User: How can a small helical binder grip a surface where charged side chains, exposed backbone and greasy groups lie side by side? My target is a virion structural protein, possibly just one domain of it.

Target sequence: MSMTPINYNLVVKELSNGLVALDSDEAKRLNFRPGLDLSEFRTIRYGAGRQRGVTAHAVDMAAKHRGSVLYLVHAVALRDEVVEKFHAKASGDGWLTVHSGYLPENWQNATGSGLSGYEKFSLVIVDEAGFFFNKFSFDKIYRSLADVVTPDVVIHLIN

Starting 89-residue minibinder: MSEKERYLKKIEERMKKLEEIAKDPAMSPKTRRYAERFLKRAKKRVEQIKKSNVSDEKKEEYYEALANDIKDELKDLKILERVEKAKAQ

Predicted structure:
Amino acid sequence: MSMTPINYNLVVKELSNGLVALDSDEAKRLNFRPGLDLSEFRTIRYGAGRQRGVTAHAVDMAAKHRGSVLYLVHAVALRDEVVEKFHAKASGDGWLTVHSGYLPENWQNATGSGLSGYEKFSLVIVDEAGFFFNKFSFDKIYRSLADVVTPDVVIHLIN
Amino acid sequence: MSEKERYLKKIEERMKKLEEIAKDPAMSPKTRRYAERFLKRAKKRVEQIKKSNVSDEKKEEYYEALANDIKDELKDLKILERVEKAKAQ
């Protein structure tokens, strides 16, 4: 019966209602360490199983985003597909950085973090997040993200 | 002689390729802008690493990561140019 495509934009909108601004009174009161504040306040999790269009949604979201996007995949082979789809959809001068996993030095290089100059990521997407975090430590990833994201970042864990 | 010098040499070679793309009038305007933008960032990052107070071992990690990032960007620029040429047809 339900062959209707999933409206991921609506899913994101509804889940985003629960996000907590890092400079809010609530965030300051709870005072979570860097990284934990991101997982608790700036992360939304969604997906509907294989081949339900979530990757197409993620690429579209990245292409429309005003700011720098960090797109994490669990395998190098998926990078090229994401890059191609992004440029097919993006019309502006958006900045997409696609990485296959753990390498905070690469992320720091991409943003110039801790040294100056570059635009930190305001959107983070972890595609096929189950596979990704089976390979890489959730805590290590989030601690590394804390150095390279804006205070208003939204982190999407997509399955 | 060292691993640091090896990666810096790779970085320099790959930045030259970025510069060639950025200046190539046969490339689409978007591809040239992306190459120039990345080249500028890569040059700044090399200087940041050189001036940092981290250990030589940590600098090598940063240089290796940067060399790999430039390699990936060169590949991604080929993808971008292919997409831009397809749009123009």

Advisor: It has to cover the greasy groups while finding partners for the polar ones it takes from water. Here, binder helix 2 lies along target W95 and nearby loops, while helix 3 reaches the target helix spanning R79 to A88. All structures and binding changes we discuss are computed predictions, not observations.

User: Binder D69, in helix 3, hydrogen-bonds to target N106. Would D69Q leave binding unaffected?

Advisor: Yes, predicted binding is essentially unaffected, so the start remains the running best. Glutamine bonds to target Y118 instead, probably an even trade.

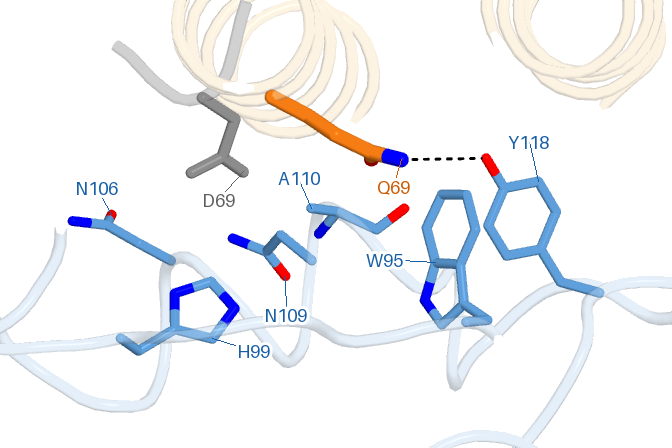
D69Q near target N106 and Y118, with the old side chain gray, the new one orange and target residues blue. Throughout, dashed lines are the polar contacts of just the one model drawn; the text counts only contacts that most of the models share.

User: Binder R82, in helix 3, grazes target E84. Would the R82L variant bind less well than the running best?

Advisor: Yes, far less well in the prediction, with no reliable placement on the target. Losing a positive charge near an acid may matter, but so faint a contact hardly explains the drop.

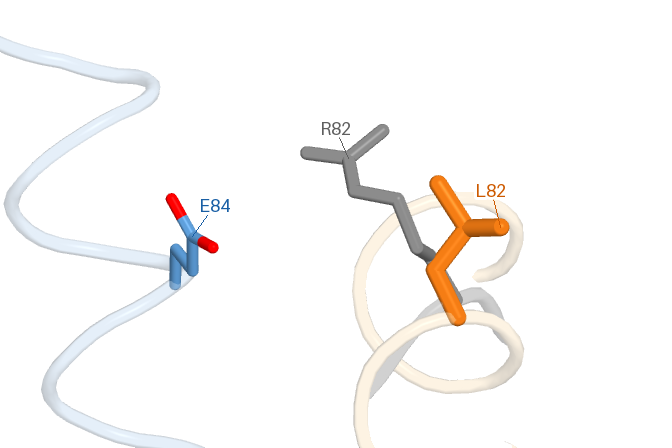
R82L beside target E84.

User: Binder Y34, in helix 2, contacts target H87, D93 and G94, while binder L80 and K87, in helix 3, also meet that histidine. Is Y34W with L80R and K87L an upgrade?

Advisor: No, it's a large predicted downgrade, leaving no convincing complex. Extra bulk and charge may disrupt packing around target H87, though no single change can be blamed.

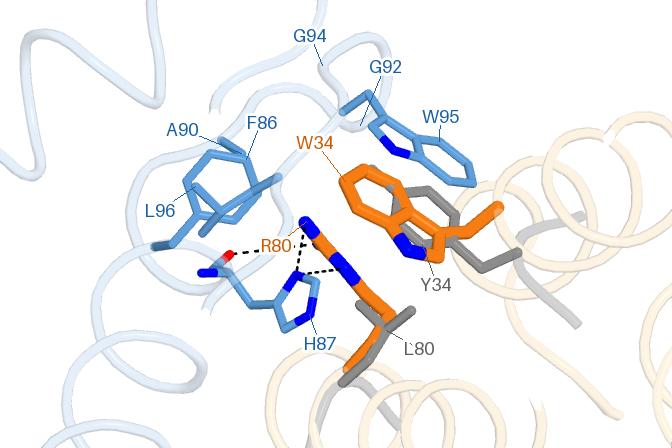
Y34W and L80R around target H87 and W95.

User: In helix 2, binder R37 rests on target W95 and bonds to the D93 and G94 backbone, and binder R45 bonds to target N109. Binder I79, in helix 3, sits against target D80, V83 and E84. Would R37N, R45L and I79W leave binding unaffected?

Advisor: No, predicted binding drops sharply, and the docking is uncertain. Lost hydrogen bonds or an oversized tryptophan could each contribute.

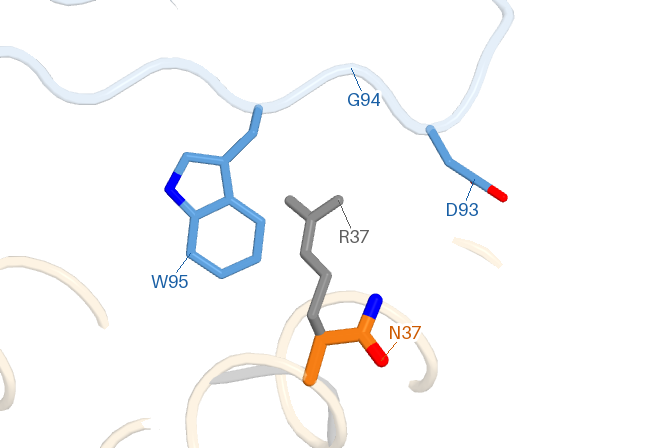
R37N, overlaid on the earlier pose, near target D93, G94 and W95.

User: Binder K75, in helix 3, forms a salt bridge with target D80 but lies near the positive target R79. Would K75T bind less well?

Advisor: Yes, it is predicted to bind less well. Threonine only brushes target D80, suggesting that the salt bridge outweighs the neighboring repulsion.

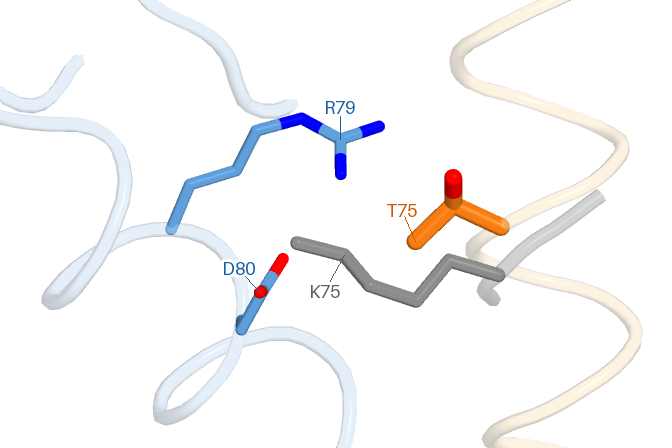
K75T beside target R79 and D80.

User: Binder Q48, in helix 2, bonds to target S116. In helix 3, binder L66 skims target N109 and binder L80 leans on target H87. Is Q48Y with L66F and L80F an upgrade?

Advisor: No, it's a steep computed downgrade without a dependable pose. The aromatic rings may be too bulky, but their effects cannot be separated.

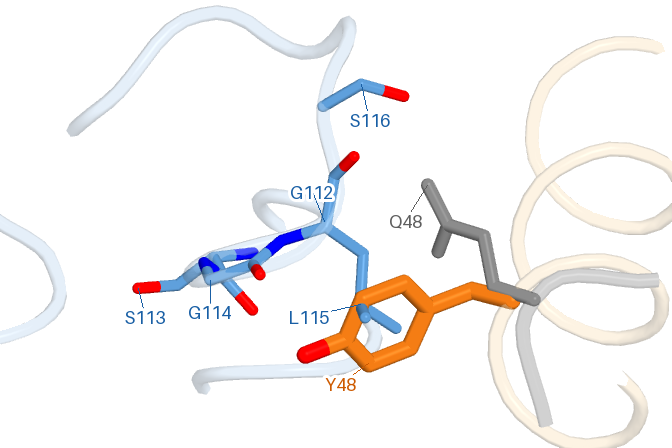
Q48Y, overlaid on the earlier pose, near target L115 and S116.

User: In helix 2, binder R41 contacts target W95 and A110, and binder K44 lies against target Y118. Would R41L and K44P, plus L80T opposite target H87, leave binding unaffected?

Advisor: No, modelled binding falls greatly, and no clear arrangement emerges. Proline may break the helix, and the other changes may sacrifice contacts.

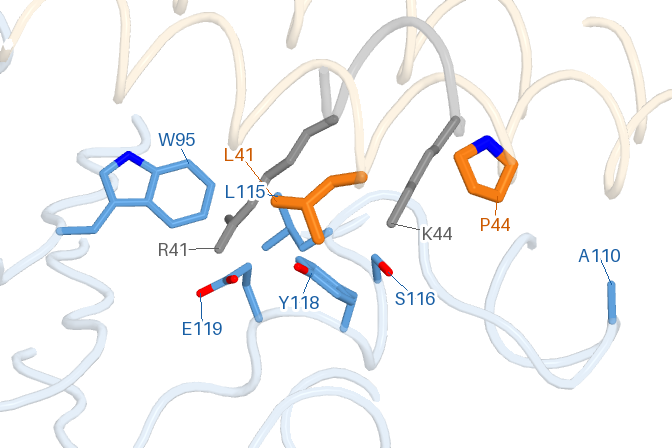
R41L and K44P near target W95, A110 and Y118.

User: Binder Y62 and D72, in helix 3, pack against target E105 and R79, respectively. Would Y62A and D72F bind less well, combined with Q48L at the target S116 contact?

Advisor: No, this variant is predicted to bind far better and becomes the running best. Binder F72 lies against target R79, binder L48 grazes target L115 and G117, and binder A62 has no steady partner. Binder R41 also gains a salt bridge to target E119. An aromatic face can suit arginine, and removing tyrosine may ease the fit, but credit belongs to the set.

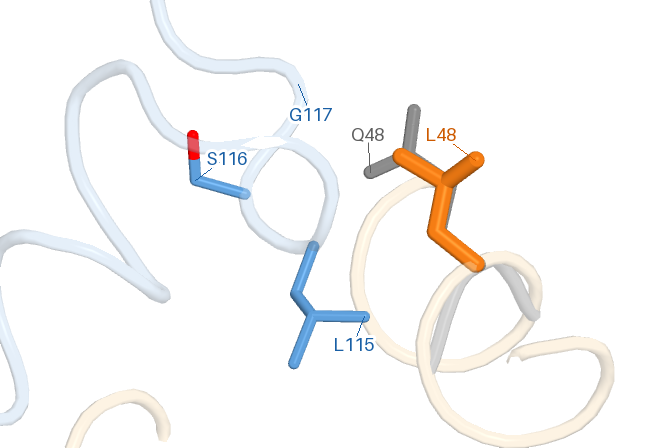
Q48L near target L115, S116 and G117, with the old binder overlaid on the new pose.

User: Binder D76, in helix 3, pairs with target R79 and touches target V83, but sits near the acidic target D80. Is D76H an upgrade?

Advisor: Yes, it's a predicted upgrade and is carried forward. Histidine nestles against target V83 and L96 and hydrogen-bonds to target H87. The binder shifts, its Y34 bonding to the target L96 backbone and its R41 to target T97. Relief of repulsion and closer packing probably repay the lost salt bridge.

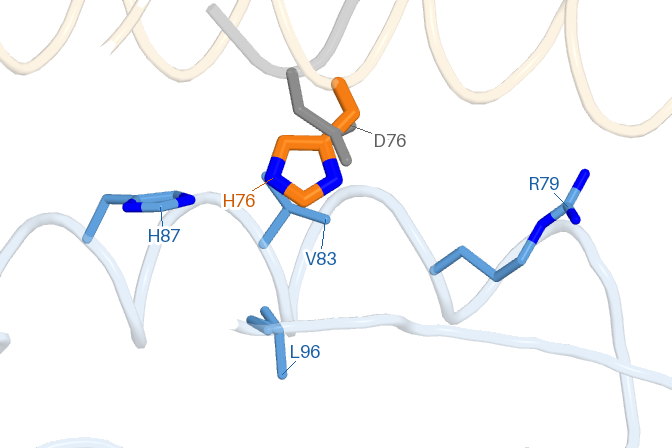
D76H among target R79, V83, H87 and L96.

User: Binder R37 still touches target W95, while binder I79 and L80 line the target helix from D80 to H87. Would R37W, I79F and L80P leave binding unaffected?

Advisor: No, expected binding plunges, with no trustworthy pose. Proline within helix 3 is a plausible cause, though either ring could also clash.

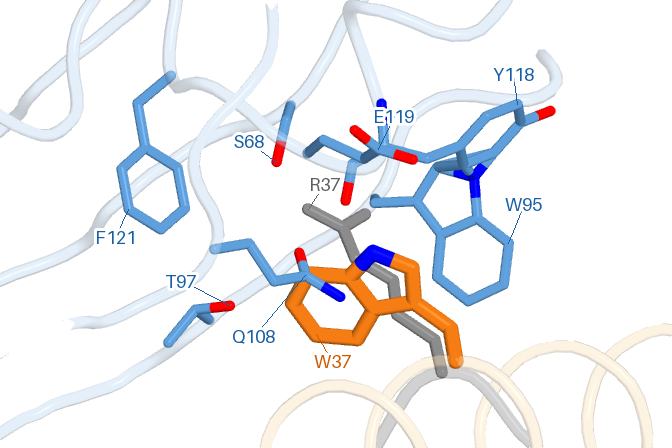
R37W, overlaid on the earlier pose, near target W95 and E119.

User: Would R37H alone, at that target W95 contact, bind less well?

Advisor: No, it binds better in the prediction and joins the running best. Histidine retains target W95 and adds packing and a hydrogen bond with target E119, which also forms a salt bridge with binder R41 again. A compact polar ring seems to suit both neighbors.

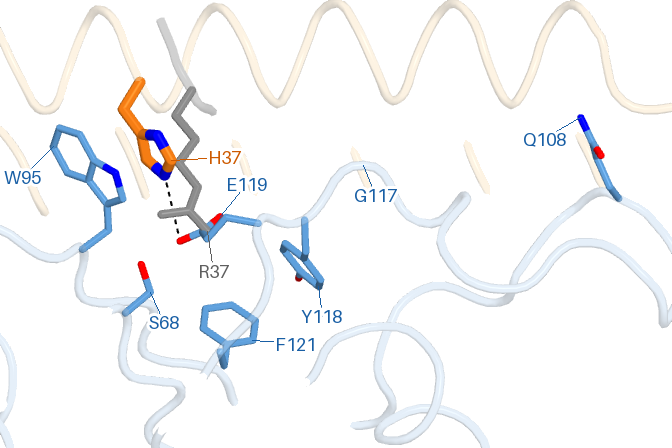
R37H beside target W95 and E119.

User: Binder K44 now rests against target G117. Is K44R an upgrade?

Advisor: No, it's a predicted sideways move, so lysine stays. Arginine adds a hydrogen bond to the target G117 backbone, perhaps worth little more than the bonds to water it replaces.

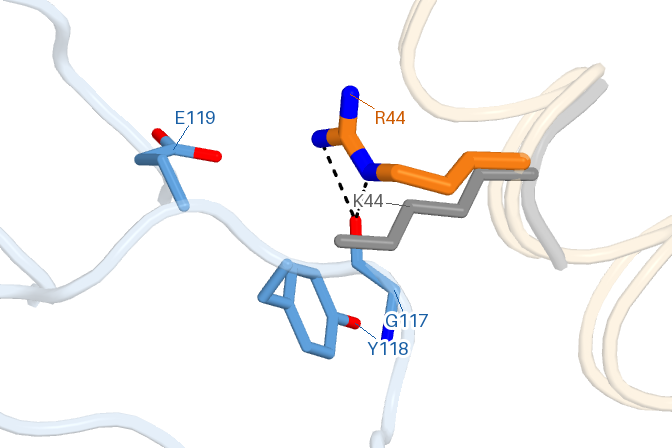
K44R near target G117, Y118 and E119.

User: Binder Y34 contacts target H87, W95 and L96; binder H37 meets target W95 and E119; binder F72 covers target R79 and V83. Would Y34F, H37R and F72D leave binding unaffected?

Advisor: No, computed binding drops heavily, and the pose shifts. Binder F34 lacks the bond to target L96, binder R37 reaches target D93 instead of E119, and binder D72 holds no steady contact. Undoing earlier changes while removing a hydroxyl probably compounds the losses.

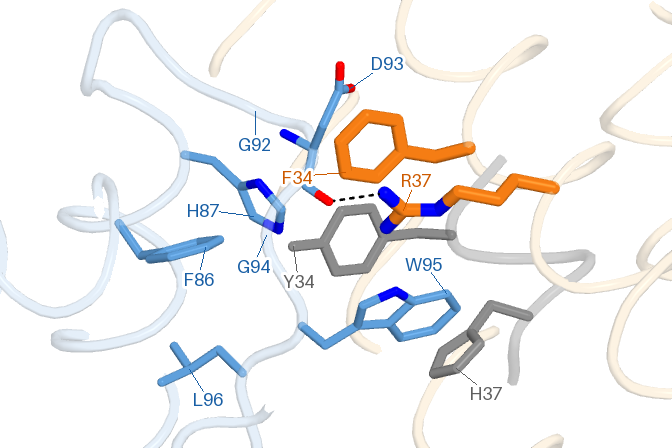
Y34F and H37R near target H87, D93, W95 and L96.

User: Binder I79 still sits against target D80, V83 and E84. Would I79R bind less well?

Advisor: Yes, far less well by prediction, with no settled placement. Despite the flanking acids, this spot apparently prefers compact hydrophobic packing against target V83.

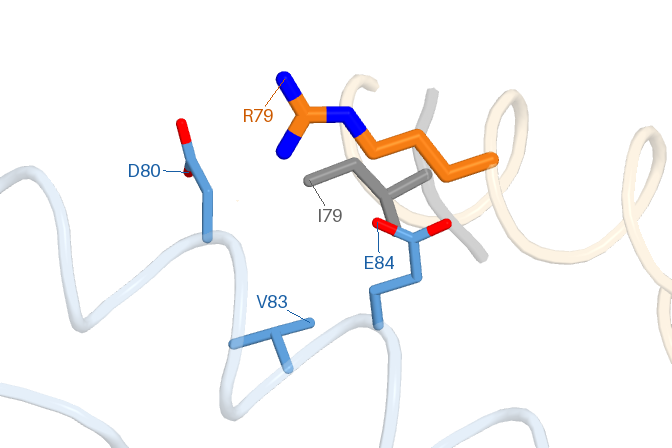
I79R among target D80, V83 and E84.

User: Is Y34L an upgrade, replacing the ring that touches target H87 and W95 and bonds to the target L96 backbone?

Advisor: No, it's a large predicted downgrade. Leucine keeps only target W95, and binder R41 loses its bond to target T97. Tyrosine's ring and hydroxyl likely help seat the whole helix.

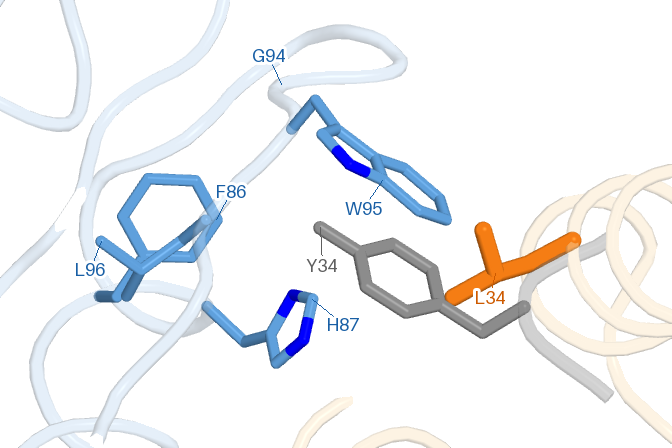
Y34L near target H87, W95 and L96.

User: Would K44Q, at the target G117 contact, leave binding unaffected?

Advisor: Yes, modelled binding is about the same, and the running best stands. Glutamine only skims target G117 and Y118, suggesting that a positive charge is dispensable here.

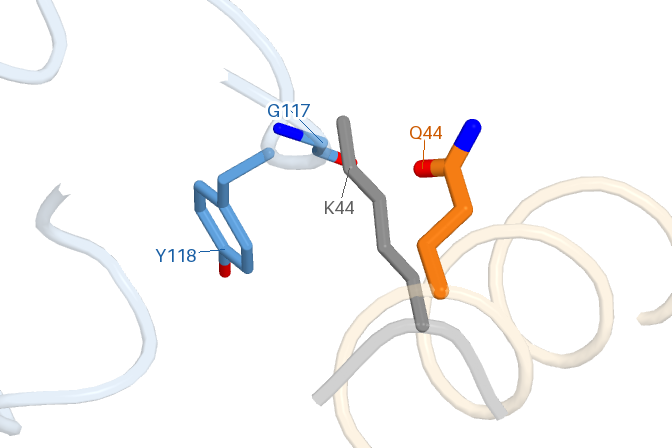
K44Q beside target G117 and Y118.

User: Which design comes out best overall?

Advisor: The one carrying R37H, Q48L, Y62A, D72F and D76H, predicted to bind far better than the start, with a confidently modelled interface.

Final sequence: MSEKERYLKKIEERMKKLEEIAKDPAMSPKTRRYAEHFLKRAKKRVELIKKSNVSDEKKEEAYEALANDIKFELKHLKILERVEKAKAQ

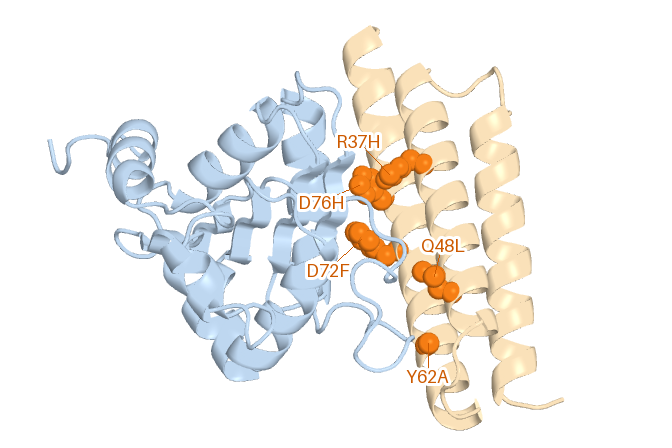
The final complex, with the target pale blue, the binder pale orange and changed side chains as orange spheres.

User: What does this target want from a binder?

Advisor: On binder helix 2, the predictions favor tyrosine at 34 to reach the target L96 backbone, and histidine at 37 between target W95 and E119. Binder R41 links target T97 and E119, though it is never changed alone. On helix 3, they favor lysine at 75 for target D80, histidine at 76 for target V83 and H87, and hydrophobic isoleucine at 79. Binder L48, A62 and F72 are favored as a group, ending up against target L115, W107 and R79, respectively.

Binder position 44 tolerates lysine, arginine or glutamine. The predictions argue against leucine at binder 34 or 82, threonine at 75 and arginine at 79. Helical prolines and replacements of binder L80 also look risky, although that evidence comes only from combined changes.